The target is the protein EMBRYO DEFECTIVE 1674-like, from Solanoideae.

Target sequence: MAEANSFTLSSSFLKQVYLYDWWLIKADIGDGSKRLGVGGFTAKERPDGRVFHSTTIAKRRDTTTLVTVDGITILLSGFINRCRTLQNGFSSEVLKLF

Starting antibody Fv, numbered sequentially along each chain: VH: QVQLQESGPGLVKPSETLSLTCTVSGGSKIPFFQYWGWIRQPPGKGLEWIGSIFDLDRTSYNPSLKSRVTISVDTSKNQFSLKMNSMTAADTAVYYCARIDYFYFPNHSSFATDYFQYWGQGTLVTVSS VL: QSALTQPPSVSGAPGQRVAISCTGSSANIGGGNPVHWYQQLPRTAPKLLIYGNDKRPSGVPDRFSGSQSGTSASLVITGLQPEDEADYFCQSDDSRDYSIVFGTGTKVTVL

Predicted starting complex, target first:
């Protein structure tokens, strides 16, 4: 049930997305400000793995559930990818929140 | 800026295995999260994606080639490799390695798509007796 | 075969505008997948020219622009120069099998 969106590359049909081996991203919305987003793989078992990137996170429902400004519910599985999150310019302090 | 260089034999006999290596140099360090690909171009013809690898083990292959292709990474040598079994004359082509980057639209959530950010110079592989 | 169709050739005099079409289907461009473009100068490797439909990497002149509408994309070269004589390839992703697909290629000739 983790791949509700298996035949589209567009978020227009998505309601929920499960992310594995996930990381934080800084969304550049073109006004000079940076917003928090999340990226990750939508299938752990698939060898070719697809990557999904969210737009800005609007709210956090709990430690594993985020909602984006475009209405997608992100369900986080497993631990944050610390290395990729730090490479994206986040501090180790931010990692404590996840 | 990242630089890429293919190396390997320019001549392969039919039915044998092609083995190519791409050496990565310039301002980036392997082994952190990098995305690499192989593309080929028969002389005078278009481009064909062979396969890609994210990190060390998340691979994706062209379905028409999948049964005979393996891509791997050797971080200790800053290299990634292509093996292609059962070569035929139809496999004669210039082979390119490339660094892949993800694209996503910042204003909405979507699957990332792939583009080939940096390319090697290419190496001609001829399959002939 | 390639899923994306391009004209085999286009030509123009120096200073003119040329456009290269890239036609796909609902399984790729029409599904919302972005189009990327590559320039291949004679006897050289391809080089990224446009990514994400319309974005130019550093070093690409602003006379190159891209756009996408429906199931098609377009690369436009304004102020055509002799050094623009090259092959141009579009690229997108196939939504059904996740493969990377290239266009058939277009040779631009500067008269």
């Amino acid at each position: 049930m983790a791949e509700a969106n298996s035949f589209t590359l567009s978020s227009s049909f998505l309601k929920q997305v499960y992310l594995y081996d996930w990381w934080l991203i800084k969304a550049d919305i073109g006004d000079g400000s940076k917003r928090l987003g999340v990226g990750g793989f939508t299938a752990k078992e698939r060898p070719d793995g697809r990557v999904f990137h969210s737009t800005t996170i609007a709210k956090r429902r709990d430690t594993t559930t985020l909602v984006t400004v475009d209405g997608i519910t992100i369900l986080l599985s497993g631990f944050i990818n610390r290395c990729r999150t730090l490479q994206n310019g986040f501090s180790s302090e931010v990692l404590k929140l996840f | 800026q990242v630089q890429l260089q293919e190396s390997g034999p320019g001549l392969v006999k039919p039915s044998e295995t092609l083995s190519l290596t791409c050496t990565v140099s310039g301002g980036s360090k392997i082994p952190f999260f990098q995305y690499w690909g192989w593309i080929r171009q028969p002389p005078g013809k278009g481009l064909e994606w062979i396969g890609s690898i994210f990190d060390l083990d998340r691979t994706s292959y062209n379905p028409s080639l999948k049964s005979r292709v393996t891509i791997s990474v050797d971080t200790s040598k800053n290299q990634f490799s292509l093996k292609m079994n059962s070569m035929t004359a139809a496999d004669t082509a210039v082979y390119y390695c490339a660094r892949i980057d993800y694209f996503y639209f910042p204003n909405h959530s979507s699957f990332a798509t792939d583009y080939f950010q940096y390319w090697g110079q290419g190496t001609l592989v001829t399959v002939s007796s | 075969q390639s899923a994306l169709t391009q004209p085999p050739s286009v030509s123009g005099a120096p200073g003119q505008r040329v456009a290269i079409s890239c036609t796909g289907s609902s399984a790729n461009i029409g599904g919302g997948n972005p189009v990327h473009w590559y320039q291949q100068l004679p006897r050289t490797a391809p080089k990224l020219l446009i990514y994400g439909n319309d974005k130019r990497p550093s070093g690409v002149p602003d006379r190159f622009s891209g756009s996408q509408s429906g199931t098609s994309a377009s690369l436009v070269i304004t102020g055509l120069q002799p050094e623009d004589e090259a092959d141009y390839f579009c690229q997108s992703d196939d939504s059904r099998d996740y493969s990377i697909v290239f266009g058939t290629g277009t040779k631009v000739t500067v008269l």

All structures and binding outcomes here are computed estimates, and none has been measured.

## Step 1: heavy 54, 59 and 111

The heavy chain takes F to V at position 54, T to F at position 59 and F to N at position 111. Predicted affinity is severely compromised relative to the reference, the best design so far, which here is the starting antibody.

Originally, F54 in CDR-H2 rests against target F41, T59 grazes target P47, and F111 in CDR-H3 nestles against target T42, R50 and F52. The variant cannot be placed reliably on the target. Losing two contacting rings is a plausible cause, but the mutations cannot be judged separately.

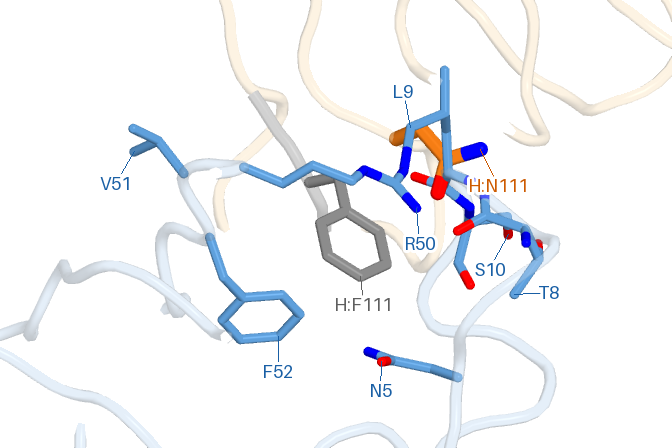
Heavy F to N at position 111, overlaid on the earlier pose near target R50, V51 and F52, with the old side chain gray, the new one orange and target residues blue. The close-ups each come from a single predicted structure, whose polar contacts are dashed; the text counts only contacts that most of the models share.

## Step 2: heavy 109

With S to Y at position 109 of heavy CDR-H3, the modelled interaction loses a great deal of strength against the reference.

The serine fits against target F52 and S54, hydrogen bonds to the target T55 backbone, and bonds to target D70 through both side chain and backbone. Tyrosine leaves no dependable binding pose. It also has a hydroxyl, but on a long, bulky ring that probably cannot reproduce this close network.

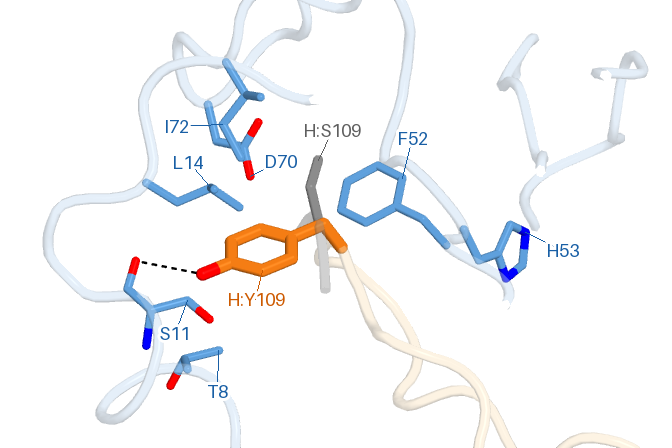
Heavy S to Y at position 109, near target F52, H53, D70 and I72.

## Step 3: heavy 107

Predicted affinity after N to G at position 107 of heavy CDR-H3 is greatly improved, and this variant becomes the reference.

The asparagine only brushes target T55. Glycine makes a main-chain hydrogen bond with target D28, and its backbone also bonds to T55. Glycine can adopt angles that strain other residues, which probably lets the loop bring its backbone within bonding distance.

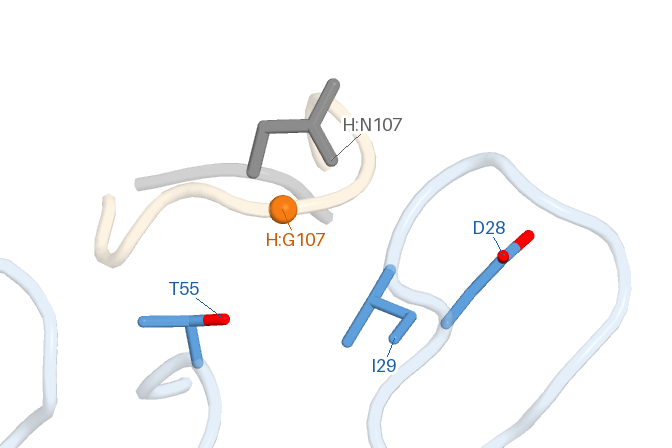
Heavy N to G at position 107, with target D28, I29 and T55.

## Step 4: heavy 110

Applied to this binder, S to A at position 110 of the heavy chain is predicted to be detrimental, so the reference stands.

Both residues make the same main-chain hydrogen bond with target H53, so the contacts do not explain the loss. Loop conformation may be involved.

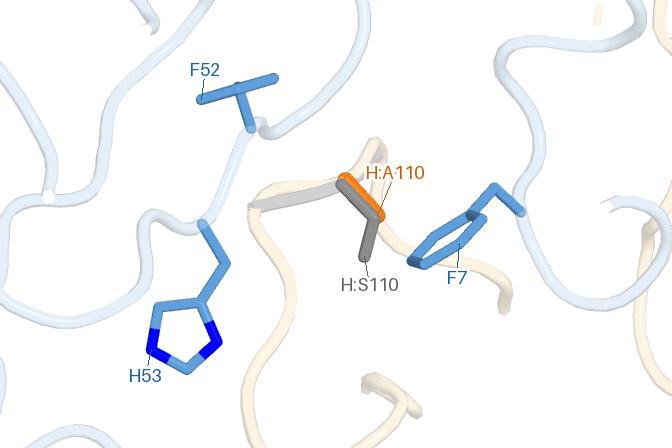
Heavy S to A at position 110, with target F7, F52 and H53.

## Step 5: heavy 104

For Y to L at position 104 of heavy CDR-H3, predicted affinity is compromised, and the mutation is dropped.

The tyrosine both lies against target H53 and hydrogen bonds to it. Leucine keeps the packing but cannot make that bond. The histidine seems to prefer a partner offering both a flat ring and a polar group.

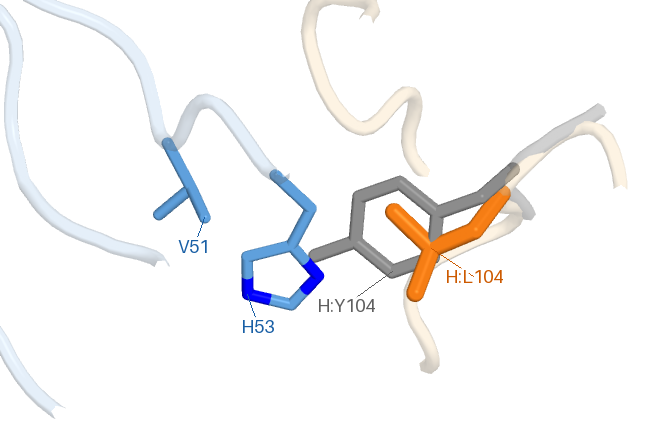
Heavy Y to L at position 104, with target V51 and H53.

## Step 6: heavy 102 and 110, light 93

This variant combines heavy Y to E at position 102, heavy S to G at position 110 and light D to Y at position 93. Its modelled interaction gains strength over the reference, and all three mutations carry forward.

In CDR-L3, Y93 lies against target R50, which the aspartate only grazed; an aromatic ring is a good general partner for arginine. Heavy G110 keeps the backbone bond to target H53. Heavy E102 gives up the tyrosine's packing with target V51 and only skims V51 and R84. Light Y98 also loses its packing with target R50, as does heavy R58 with target R46. No single mutation can take the credit.

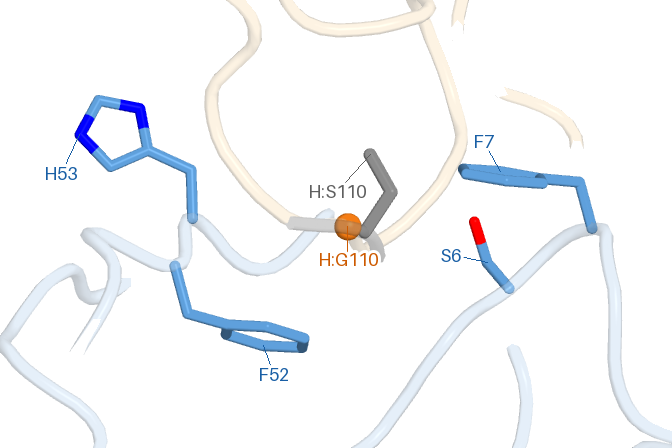
Heavy S to G at position 110, with target S6, F7, F52 and H53.

## Step 7: heavy 104 and 109, light 95

The mutations are heavy Y to F at position 104, heavy S to Y at position 109 and light S to G at position 95. Predicted affinity is sharply reduced, and the reference stays.

Y109 touches a wider patch of the target, including S11, L14 and I72, and bonds to the S11 backbone, but the serine's bonds to T55 and D70 disappear. The pose moves, and heavy G107 also loses its bond to T55. F104 sits against target V51 and H53 without a hydrogen bond, while light G95 loses a faint touch on target R50. Given step 2, Y109 is the likeliest culprit.

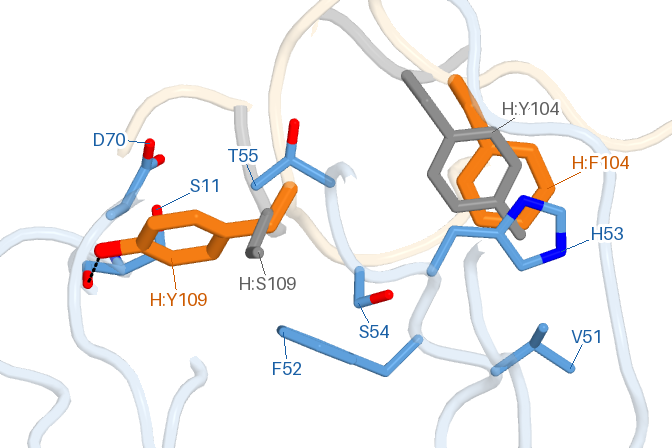
Heavy S to Y at position 109 and Y to F at position 104, near target S11, H53, T55 and D70.

## Step 8: heavy 58, 109 and 112

Together, heavy R to M at position 58, S to F at position 109 and A to D at position 112 are predicted to be highly detrimental.

No reliable pose emerges. In the reference, R58 forms a salt bridge with target D21 and leans on target F41, while A112 fits against target V51 and bonds through its backbone to R50 and V51. Methionine cannot form the bridge, phenylalanine lacks the hydroxyl of S109, and aspartate would put charge beside a hydrophobic valine. Any of these could contribute.

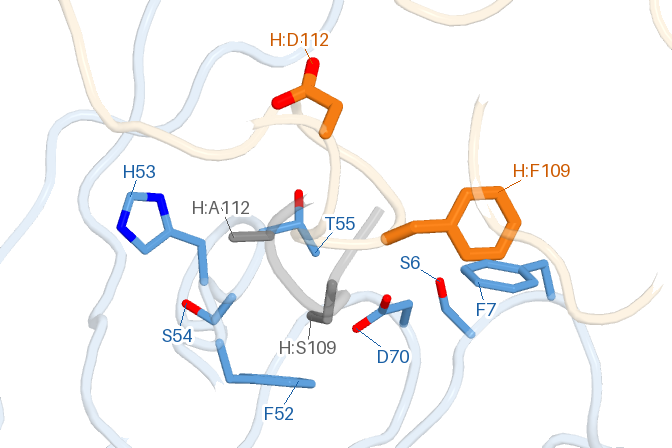
Heavy S to F at position 109 and A to D at position 112, overlaid on the earlier pose near target F52, H53, T55 and D70.

## Step 9: heavy 33

For F to V at position 33 of heavy CDR-H1, predicted affinity is essentially unaltered, and the reference is retained.

The phenylalanine covers C83, R84 and Q87 on a target helix. Valine reaches only R84, and heavy D55 gains a salt bridge to that arginine. Either the bridge compensates or the ring contributes little.

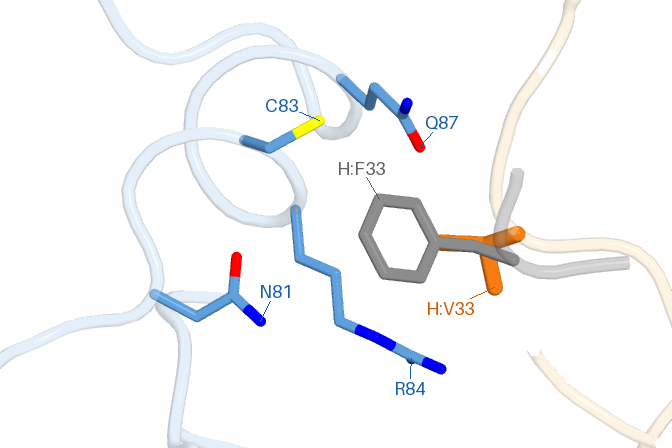
Heavy F to V at position 33, with target C83, R84 and Q87.

## Step 10: heavy 33, 105 and 111

With heavy F to V at position 33, F to P at position 105 and F to S at position 111, the modelled interaction is far weaker than the reference's.

V33 holds only target Q87. P105 loses the ring's contact with target F7, and S111 keeps target R50 but loses T42 and F52. Heavy G107 no longer bonds to target T55. Since V33 alone is tolerated, the two CDR-H3 mutations probably do the damage, though their shares are unknown.

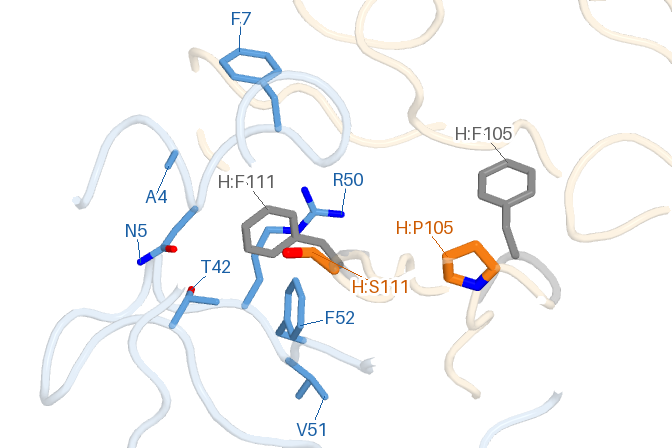
Heavy F to S at position 111 and F to P at position 105, near target F7, T42, R50 and F52.

## Step 11: heavy 32, 35 and 109

After heavy F to W at position 32, Y to F at position 35 and S to T at position 109, predicted affinity is greatly reduced.

W32 makes fuller contact with target Q87, while F35 loses the hydrogen bond to target R46. T109 keeps its side-chain bonds to target T55 and D70 and reaches I72, but loses the backbone bond to D70. The antibody repositions, and heavy Y104 stops bonding to target H53, although heavy F54 and D55 gain contacts. Even one extra methyl at 109 may disturb the fit, but it is not tested alone.

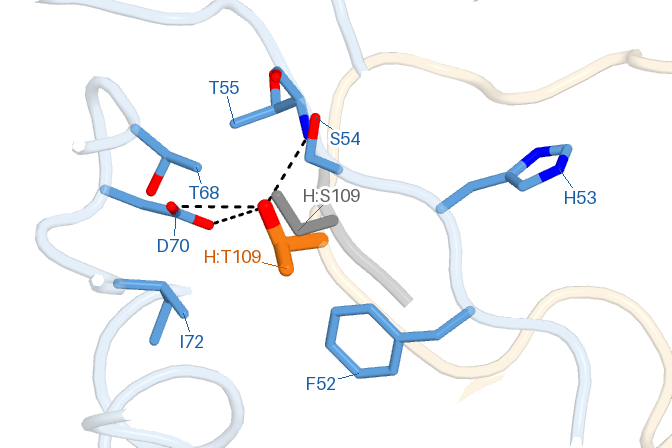
Heavy S to T at position 109, with target S54, T55, D70 and I72.

## Step 12: heavy 33

Applied alone, heavy F to G at position 33 is predicted to be neutral, leaving the reference in place.

Contact between this position and the target helix dwindles to a brush with R84, while heavy F54 picks up target V51 and heavy F111 picks up target L9. With no D55 salt bridge gained this time, the simpler reading is that the ring is dispensable.

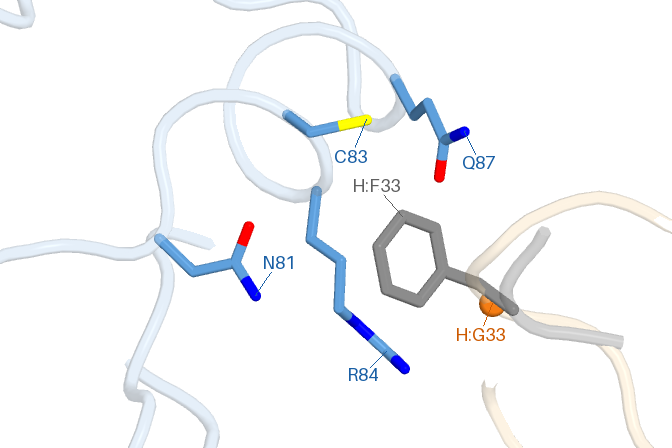
Heavy F to G at position 33, with target C83, R84 and Q87.

## Step 13: heavy 32, 104 and 106

For heavy F to L at position 32, Y to Q at position 104 and P to Y at position 106, predicted affinity is compromised.

L32 swaps a marginal contact with target Q87 for one with N88. Y106 extends the proline's contact with target D28 to I29 and G30, but Q104 loses hold of target H53. In the altered pose, heavy R58 also loses its bridge to target D21, though heavy D55 gains one to R84. The result fits a preference for Y104 without isolating it.

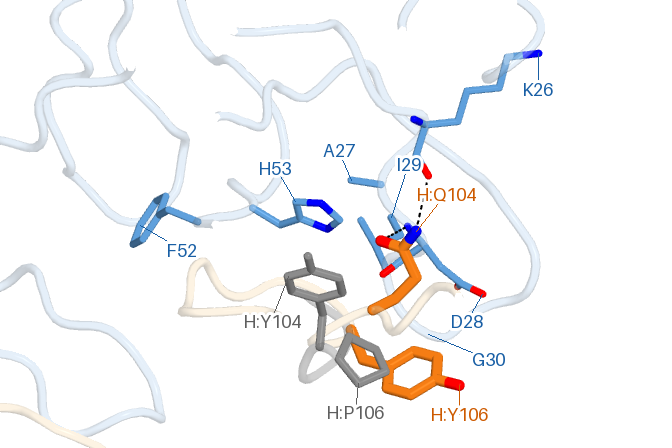
Heavy P to Y at position 106 and Y to Q at position 104, near target D28, I29, G30 and H53.

## Step 14: heavy 35 and 113, light 30

The variant with heavy Y to N at position 35, heavy T to V at position 113 and light G to A at position 30 roughly keeps the reference's modelled strength and does not replace it.

N35 loses the bond to target R46, V113 skims target R50 as threonine did, and light position 30 has no lasting contact either way. Heavy F54 and A112 lose some packing, while heavy D55 bridges to target R84. The R46 bond therefore looks expendable.

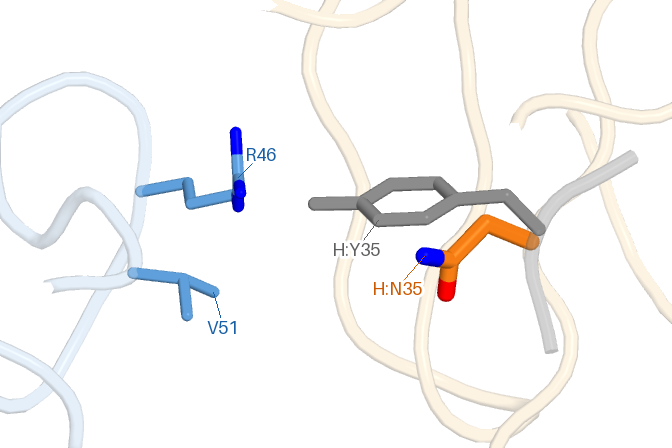
Heavy Y to N at position 35, with target R46 and V51.

## Step 15: heavy 110

Predicted affinity after heavy G to A at position 110 is reduced, so glycine stays.

The backbone bond to target H53 survives, and heavy R58 even regains contact with target R46, so the contacts again give no explanation. Alanine has now lost to both serine and glycine, perhaps because it favors a different loop shape.

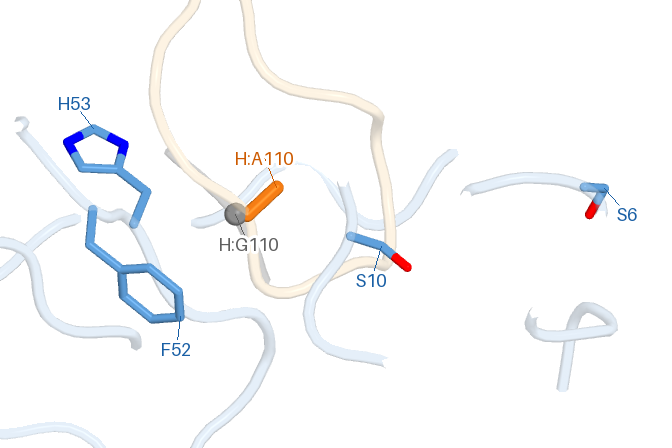
Heavy G to A at position 110, with target S6, S10, F52 and H53.

## Step 16: heavy 33, light 31 and 32

Heavy F to Y at position 33, light G to L at position 31 and light G to Y at position 32 are together predicted to be neutral, and none is kept.

Y33 retains the helix contacts and adds a hydrogen bond to the target R84 backbone. In CDR-L1, L31 finds no stable partner, while Y32 reaches target L14. Heavy D55 bridges to target R84, and light N33 bonds to target R50. These additions seem to bring little net benefit.

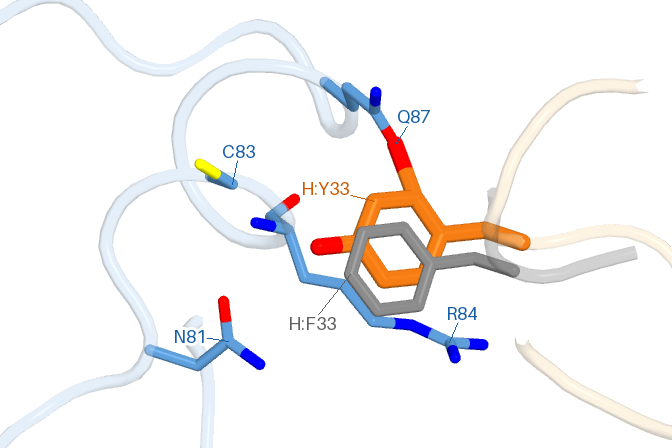
Heavy F to Y at position 33, with target C83, R84 and Q87.

## Step 17: heavy 58, 104 and 111

For heavy R to Y at position 58, Y to Q at position 104 and F to D at position 111, predicted affinity is severely compromised.

Y58 stays against target F41 but loses the bridge to D21. Q104 still touches target H53, now bonding to its backbone. D111 forms a salt bridge with target R50 but gives up T42 and F52, and the binding pose changes. The new charge pair apparently cannot offset the combined losses.

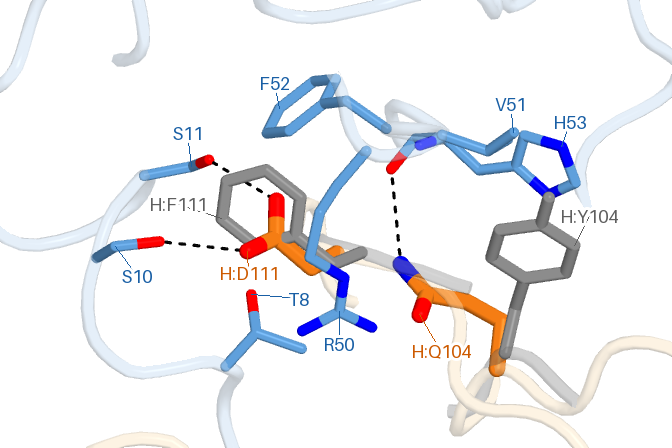
Heavy F to D at position 111 and Y to Q at position 104, near target R50, V51, F52 and H53.

## Step 18: light 31

With light G to A at position 31, the modelled interaction stays about as strong as that of the reference, which is retained.

Glycine has no consistent target contact, and alanine only just reaches target S6, probably too little to matter.

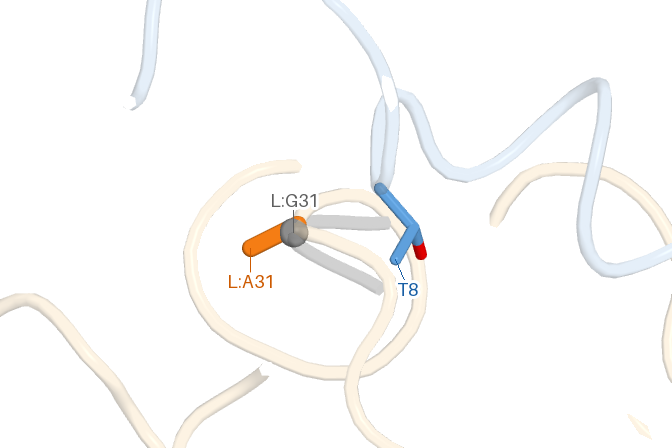
Light G to A at position 31, near target T8.

## What this target wants

The best design comes from step 6 and is predicted to bind far better than the start, with a confidently modelled interface. It carries heavy Y to E at position 102, N to G at position 107 and S to G at position 110, plus light D to Y at position 93.

Final sequences: VH: QVQLQESGPGLVKPSETLSLTCTVSGGSKIPFFQYWGWIRQPPGKGLEWIGSIFDLDRTSYNPSLKSRVTISVDTSKNQFSLKMNSMTAADTAVYYCARIDEFYFPGHSGFATDYFQYWGQGTLVTVSS VL: QSALTQPPSVSGAPGQRVAISCTGSSANIGGGNPVHWYQQLPRTAPKLLIYGNDKRPSGVPDRFSGSQSGTSASLVITGLQPEDEADYFCQSYDSRDYSIVFGTGTKVTVL

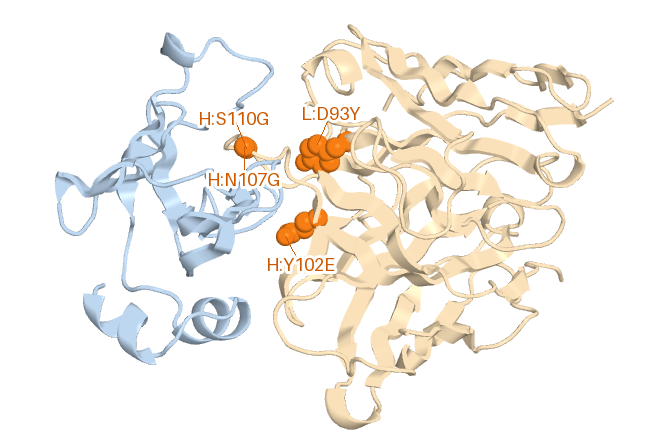
The final complex, with the target pale blue, the binder pale orange and side chains that differ from the start as orange spheres.

The predictions favor a heavy CDR-H3 that lays its backbone along the target's V51 to H53 strand and reaches D28, T55 and D70. The clearest preferences are glycine at 107, a small serine at 109 for its hydrogen bonds, and tyrosine at 104 against target H53. At 110, they favor glycine or serine over alanine.

Combined mutations suggest, less firmly, keeping heavy F111 against target T42, R50 and F52, heavy F105 against F7, a small heavy A112 beside V51, heavy R58 paired with D21, and light Y93 against R50. Heavy 33 and 35 and light 30 to 32 appear tolerant, with no predicted gain from the mutations tried.

Above all, the predictions argue against bulk at heavy 109, against replacing the ring at heavy 111 with a small polar or charged side chain, and against trading the central hydrogen bonds for extra contact elsewhere.